# Editing a nanobody against a KEOPS Pcc1-like subunit

The target was the KEOPS complex Pcc1-like subunit from an unclassified Methanoregula.

Target sequence: MQIEGTISTTHERAGCVADALRPDNLSSMETRAEGDRVITTISGRQVRSVIATVDDYLMNLAIAEDACSVSPHTAGAGRTRPAGKQEPR

Starting nanobody, numbered sequentially rather than by an antibody scheme: EVQLVESGGGLVQAGGSLGLSCSASGLTSSSYSMGWYRQAPGKQREFVARIFSIDFLLYADTVKGRFTISRDNAKNTVYLQMNSLKPEDTAVYYCSSEESGDDEYWGQGTLVTVSS

In silico complex, binder last:
Amino acid sequence: MQIEGTISTTHERAGCVADALRPDNLSSMETRAEGDRVITTISGRQVRSVIATVDDYLMNLAIAEDACSVSPHTAGAGRTRPAGKQEPR
Amino acid sequence: EVQLVESGGGLVQAGGSLGLSCSASGLTSSSYSMGWYRQAPGKQREFVARIFSIDFLLYADTVKGRFTISRDNAKNTVYLQMNSLKPEDTAVYYCSSEESGDDEYWGQGTLVTVSS
């Protein structure tokens, strides 16, 4: 049995978010940006696997939104947490 | 503690409709999914439908087009509208809830009987 679903979310920087998500995508997932939306198709053969995949995707989505609000060049260097800021005095 | 309470089960003729509801209390996170499974006599429990905290819905192939899952977040309640019912839909219907992580919660079940 094959289970498929599509998640559509709205973002100001949908292209950035979609690009940030793709490195973490499993082979069961395809992510694209269309306008201000990020669209991800998720598939699987077992409901529990699909649920776990959606849970992981939502966590990665939050991280991708944070990443798309900061410069990659200076963000995250020397930090102990991925979302934190490190400021010199 | 999490508690799930199903209601709406009963006897209905084939071709008829029935609405189920499941009220949840004690959930500690707004990031959760709720859904329905069913178990017919002599069969394994099978998936029916699930709705996530975002607008993402899953249905078993056997119920697509006939069943609709929805939720009211203000009431922590999920609904299953069942239309075009068939005798093979006869089962005990269980509500299930999962928060991010491993914990899954189950109701006691509500019997739906579809007669021809």

All structures and binding outcomes here were predicted by computation, and none was measured.

## F52->Y/F56->Y

In the binder's CDR2, F52 rested on target I51 and V54, and F56 on target G5, T6, I7 and V54. Engineered into the starting design, F52->Y/F56->Y loosened predicted binding.

The mutant could not be placed reliably. Burying hydroxyls against a largely nonpolar surface may have been costly, though neither edit was tested alone.

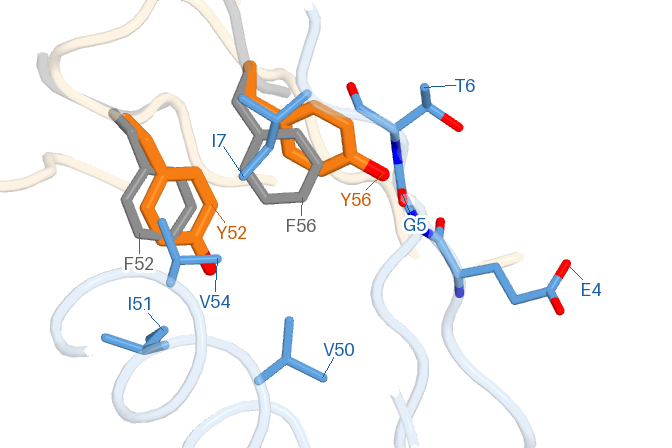
F52->Y/F56->Y on the earlier pose near target G5, I7, I51 and V54, with old side chains gray, new ones orange and target residues blue. The close-ups each come from a single predicted structure, whose polar contacts are dashed; only those that persist from model to model count as bonds in the text.

## S33->Y/F52->R

Binder S33, in CDR1, grazed target I51, which F52 also contacted. With S33->Y/F52->R, the nanobody was a looser predicted binder than the starting design.

No dependable pose emerged. Arginine may have brought charge onto a hydrophobic helix face, or tyrosine may have crowded it.

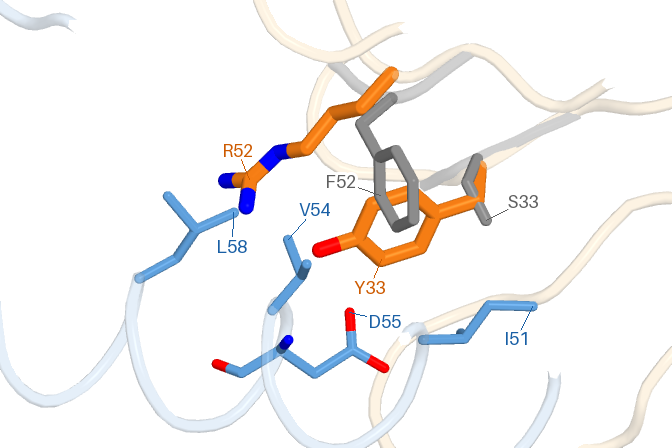
S33->Y/F52->R on the earlier pose, beside target I51, V54, D55 and L58.

## D55->W/L58->M

In CDR2, binder D55 had no stable contact and binder L58 leaned on target V50. The predicted binding call for D55->W/L58->M was a large gain, and this mutant became the working design.

W55 formed a backbone hydrogen bond with target S8, while M58 reached target I3 and G5 on the strand and V47, V50 and I51 on the helix. The pose shifted, pairing the backbones of binder L57 and Y59 with target T6 and E4 and bringing binder F47 against target I3. Binder R50, F52 and I54 lost their respective contacts with target I51, V54 and I7.

CDR2 appeared to lie along the target strand as if extending a sheet, with flexible methionine filling the space between strand and helix. This mutant alone could not divide the credit between its edits.

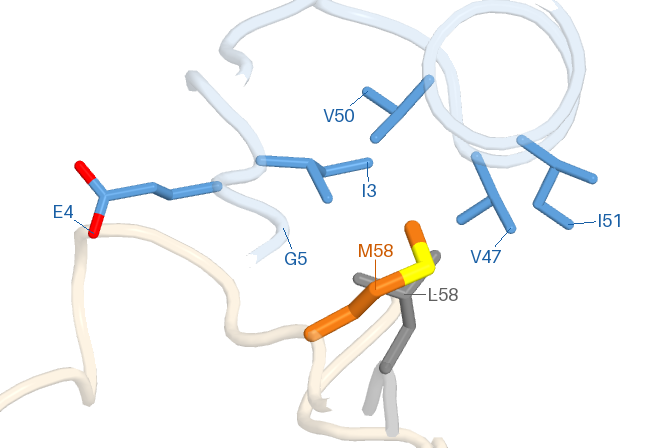
L58->M among target I3, G5, V47, V50 and I51.

## S53->I

Binder S53, in CDR2, had no lasting contact with the target. For S53->I, predicted binding was sharply down.

The complex could not be modelled with confidence, so contacts offered no explanation. A bulky, branched side chain may have distorted a turn that accommodated serine.

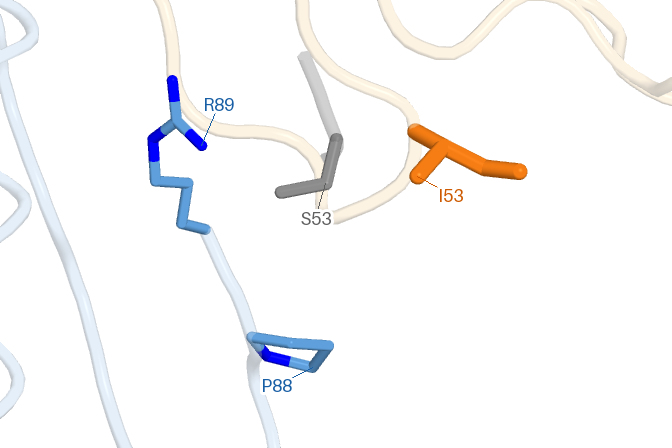
S53->I on the earlier pose, near target P88 and R89.

## W55->L/E98->K

Binder W55 had its backbone bond to target S8, and E98 in CDR3 formed a salt bridge with target R48. Built into the working design, W55->L/E98->K weakened predicted binding.

The nanobody took a different pose, with K98 touching target I51 and forming a salt bridge with target D55, while L55 only brushed target T6. The new charge pair apparently did not repay the loss of the old one and the backbone bond.

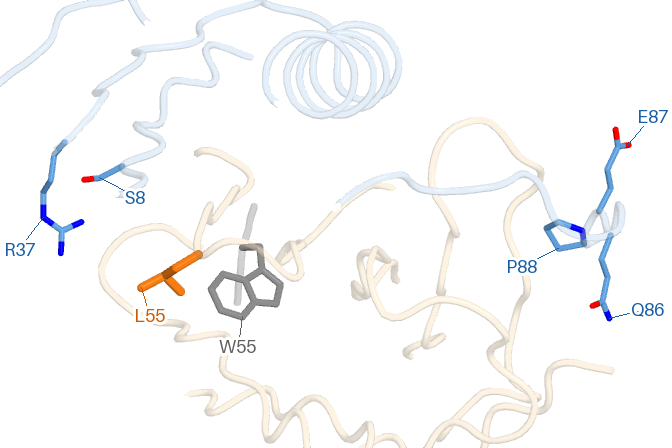
W55->L with target S8, R37, Q86, E87 and P88.

## W55->G/L57->E

Binder W55 and L57 were paired through their backbones with target S8 and T6. The W55->G/L57->E mutant was predicted to bind more loosely than the working design.

Both bonds disappeared: G55 held no contact, and E57 skimmed target E4, G5 and T6. Binder M58 lost target G5, although binder F56 gained target G5 and T6, and binder I54 reached target L58. Glycine's flexibility, or repulsion between E57 and target E4, may have frayed the pairing.

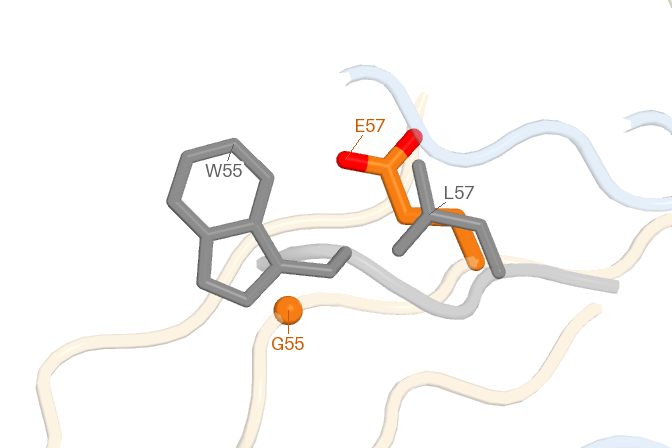
W55->G/L57->E with the old binder laid onto the new pose and no target residue close enough to draw.

## F56->L/L57->F

Binder F56 lay against target I7 and V54, next to the backbone bond from L57 to target T6. The computed result for F56->L/L57->F was a large loss.

The mutant's placement was uncertain. Neighbouring side chains in a strand point opposite ways, so the swap probably moved the ring away from the hydrophobic patch.

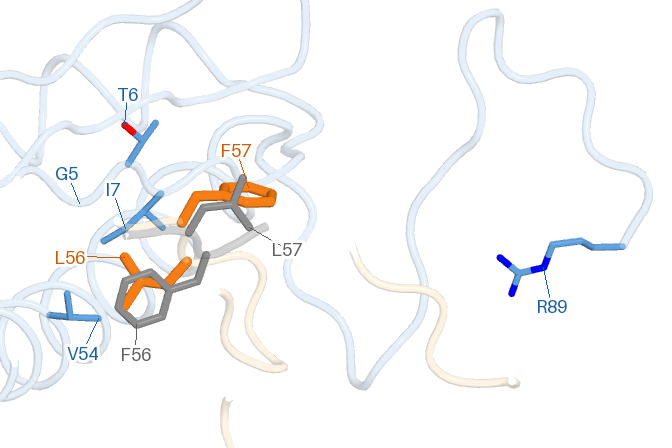
F56->L/L57->F beside target G5, T6, I7 and V54.

## L57->T/Y59->K

In the binder's CDR2, L57 and Y59 made backbone hydrogen bonds with target T6 and E4. With L57->T/Y59->K, predicted binding went up, and both edits joined the working design.

T57 and K59 kept the same bonds, so the contacts did not explain the gain. Threonine favors strand geometry and lysine could complement the acidic target E4, but neither effect was isolated.

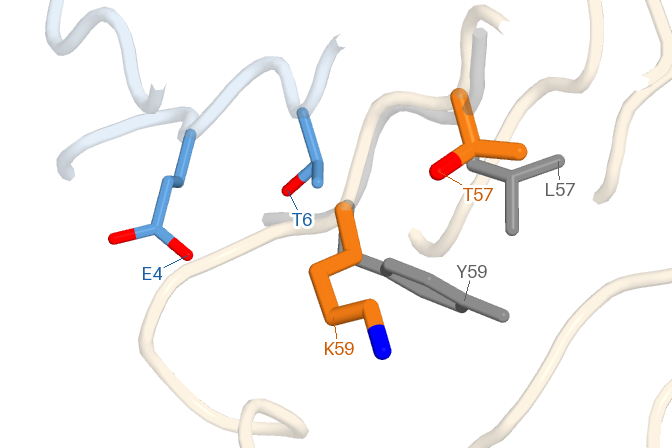
L57->T/Y59->K opposite target E4 and T6.

## F52->I

Binder F52 sat against I51 on the target helix. Introduced into the working design, F52->I loosened modelled binding.

I52 found no consistent contact, and the pose shifted. Hydrophobicity alone seemed insufficient here, perhaps because isoleucine lacked the ring's reach and flat face.

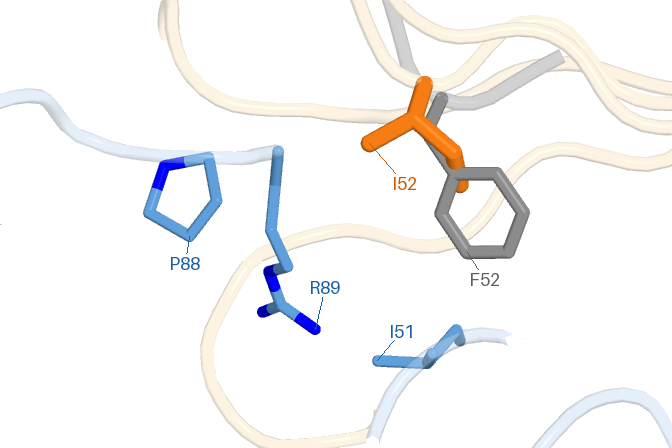
F52->I with target I51, P88 and R89.

## T57->Y/K59->L

Binder T57 and K59 held the backbone bonds to target T6 and E4. T57->Y/K59->L produced a much looser predicted binder than the working design.

No reliable pose was found. Although those bonds used only main-chain atoms, the side chains evidently mattered, possibly because this pair suited the polar face of the target strand poorly.

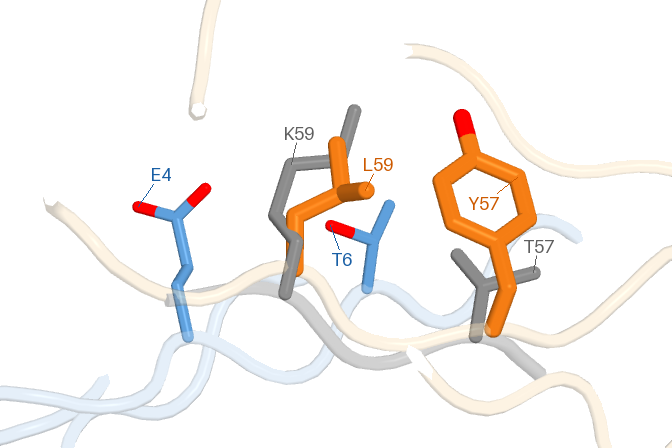
T57->Y/K59->L on the earlier pose, opposite target E4 and T6.

## F52->M/F56->L

Binder F52 and F56 covered target I51 and V54, respectively. The predicted call for F52->M/F56->L was a loss.

L56 still met target V54, but M52 only grazed target I51, and binder M58 lost target I3. As with F52->I, an aliphatic side chain seemed a poor substitute for the ring, though L56 may have shared the blame.

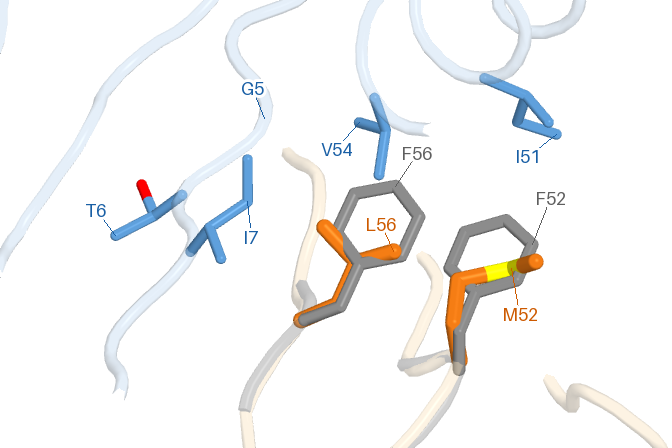
F52->M/F56->L near target G5, T6, I7, I51 and V54.

## F56->P

Binder F56 touched target V54 from within the paired stretch of CDR2. For F56->P, computed binding was far down.

The mutant had no trustworthy pose. Proline removed the aromatic surface and probably also kinked the backbone that ran along the target strand.

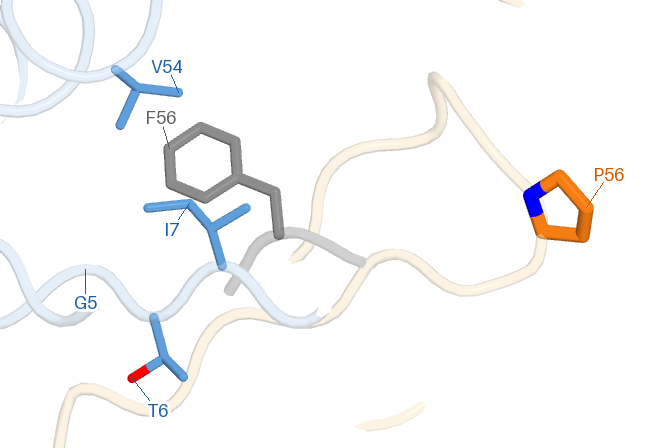
F56->P on the earlier pose, by target G5, T6, I7 and V54.

## W55->F/T57->P

In the working design, W55 lay on target I7 and L58 and bonded to the backbone of target S8, while T57 paired with target T6. Adding W55->F/T57->P greatly weakened predicted binding.

F55 kept no stable contact, and P57 merely brushed target E4, G5 and T6. Binder M58 lost target V47 and I51, and binder K64 lost target E4. New contacts from binder F47, R50 and F52 to target M1, I51 and V54 did not compensate. Proline has no amide hydrogen to donate and plausibly broke the pairing, though the smaller ring at 55 may have contributed.

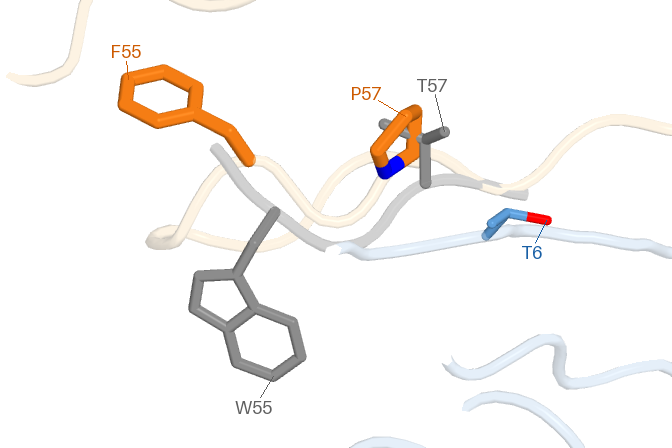
W55->F/T57->P near target T6, with the old binder laid onto the new pose.

## F56->H/T57->I

Binder F56 contacted target V54, and T57 was bonded to the backbone of target T6. The F56->H/T57->I mutant was expected to bind far more loosely than the working design.

Its pose remained unresolved. Histidine may have been too polar for the valine surface, while isoleucine kept threonine's branching but gave up its hydroxyl.

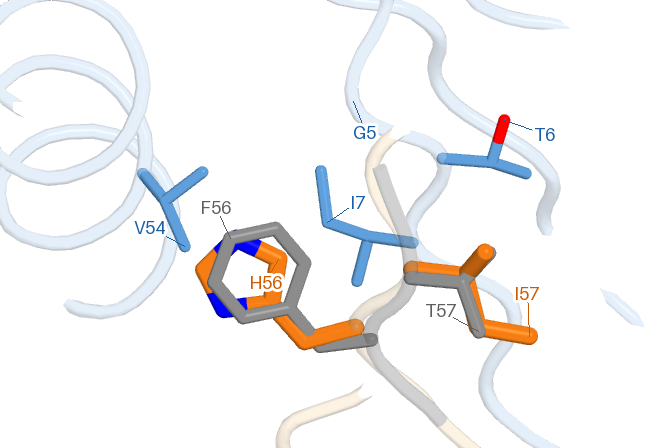
F56->H/T57->I on the earlier pose, alongside target G5, T6, I7 and V54.

## T57->A/K59->M

Binder T57 and K59 were the backbone partners of target T6 and E4. The prediction for T57->A/K59->M was a heavy loss of binding.

No convincing complex resulted. Alanine favors strands less than threonine, and methionine has roughly lysine's length without its charge, so either edit could have undermined the pairing.

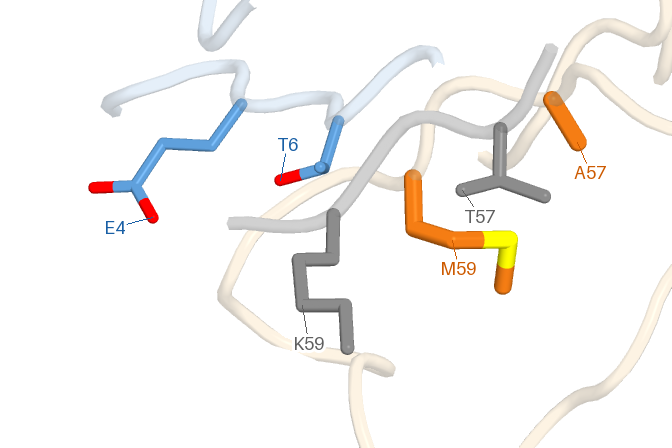
T57->A/K59->M across from target E4 and T6.

## D102->E

Binder D102, in CDR3, made no persistent contact. With D102->E, predicted binding was about flat, and the edit was not kept.

E102 did not engage the target either, as might be expected of a conservative edit outside the interface.

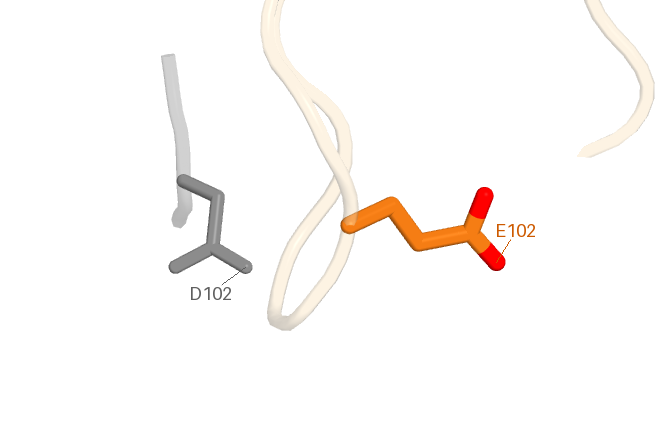
D102->E with the old binder laid onto the new pose and no target residue within drawing distance.

## M58->L

Binder M58 spanned target I3, G5, V47, V50 and I51. Made in the working design, the reversion M58->L loosened predicted binding.

The leucine touched only target I3. This isolated a contribution from methionine, whose longer, unbranched chain probably fitted better between strand and helix.

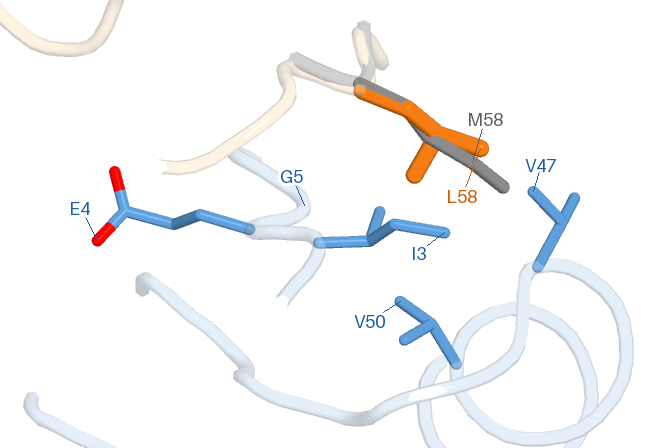
M58->L near target I3, G5, V47 and V50, with the old binder laid onto the new pose.

## I54->P

Binder I54, just before the paired stretch of CDR2, no longer had a steady partner on the target. I54->P gave a tighter predicted binder than the working design and was carried forward.

P54 made no stable contact either, leaving the gain unexplained by packing. Proline may have stiffened the turn in a shape suited to the pairing.

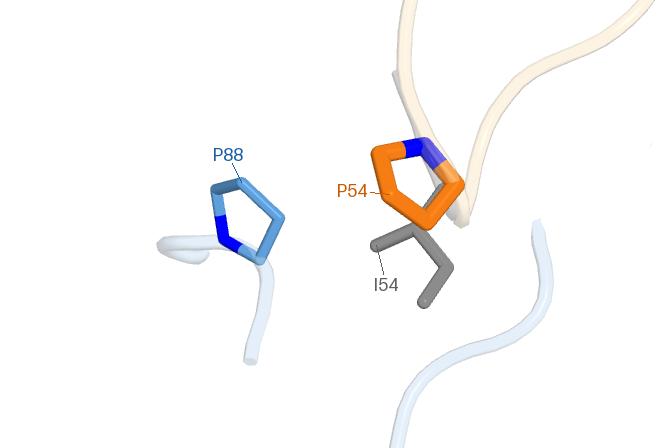
I54->P near target P88.

## P54->R/M58->L

Binder P54 had no regular contact, whereas M58 bridged the target's strand and helix. The computed call for P54->R/M58->L was a large loss.

R54 found no partner, and binder L58 retained target I3, V47, V50 and I51 but lost G5. The drop was larger than for M58->L alone, suggesting that replacing proline with arginine added a cost, perhaps in loop rigidity.

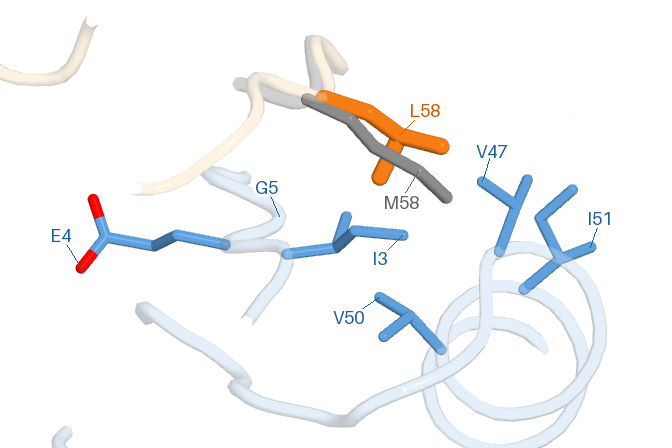
M58->L amid target I3, G5, V47, V50 and I51.

## I54->P/D55->W/L57->T/L58->M/Y59->K

The best design carried these five CDR2 edits. It was predicted to bind far better than the starting nanobody, with a confidently modelled interface.

Final sequence: EVQLVESGGGLVQAGGSLGLSCSASGLTSSSYSMGWYRQAPGKQREFVARIFSPWFTMKADTVKGRFTISRDNAKNTVYLQMNSLKPEDTAVYYCSSEESGDDEYWGQGTLVTVSS

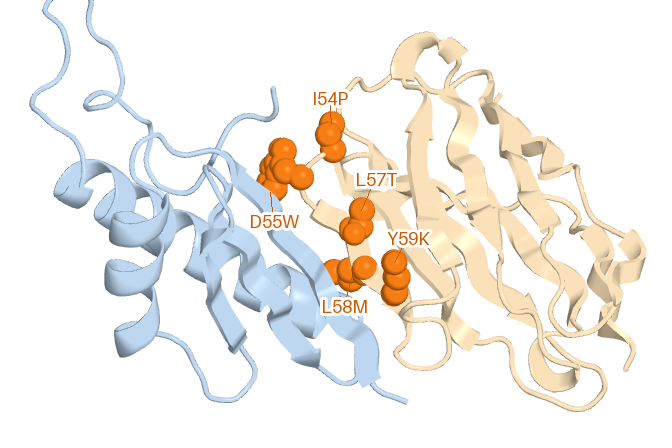
The whole final complex, with the target pale blue, the binder pale orange and side chains that differ from the start as orange spheres.

The predictions favored a binder that paired its backbone with the target's N-terminal segment: binder W55, T57, K59 and D61 bonded to target S8, T6, E4 and Q2. Threonine at 57 with lysine at 59 was the best combination tried, although their separate roles stayed unresolved. In the framework, binder K64 added a salt bridge to target E4, and A60 touched target M1.

Beside that pairing, the predictions favored hydrophobic side chains of particular shapes. Binder position 58 did best with flexible methionine between strand and helix, and positions 52 and 56 with phenylalanine against target I51 and V54. Binder W55 covered target I7 and L58, and framework F47 covered target I3 and V47. In the adjoining turn, small serine was preferred at binder 53 and proline at 54.

The predictions argued against proline within the binder's paired stretch, isoleucine at 53, leucine at 58, polar or aliphatic replacements for F52 and F56, and exchanging T57 and K59 together for more hydrophobic residues. Several of these cautions rested on paired edits and were less certain for any one position.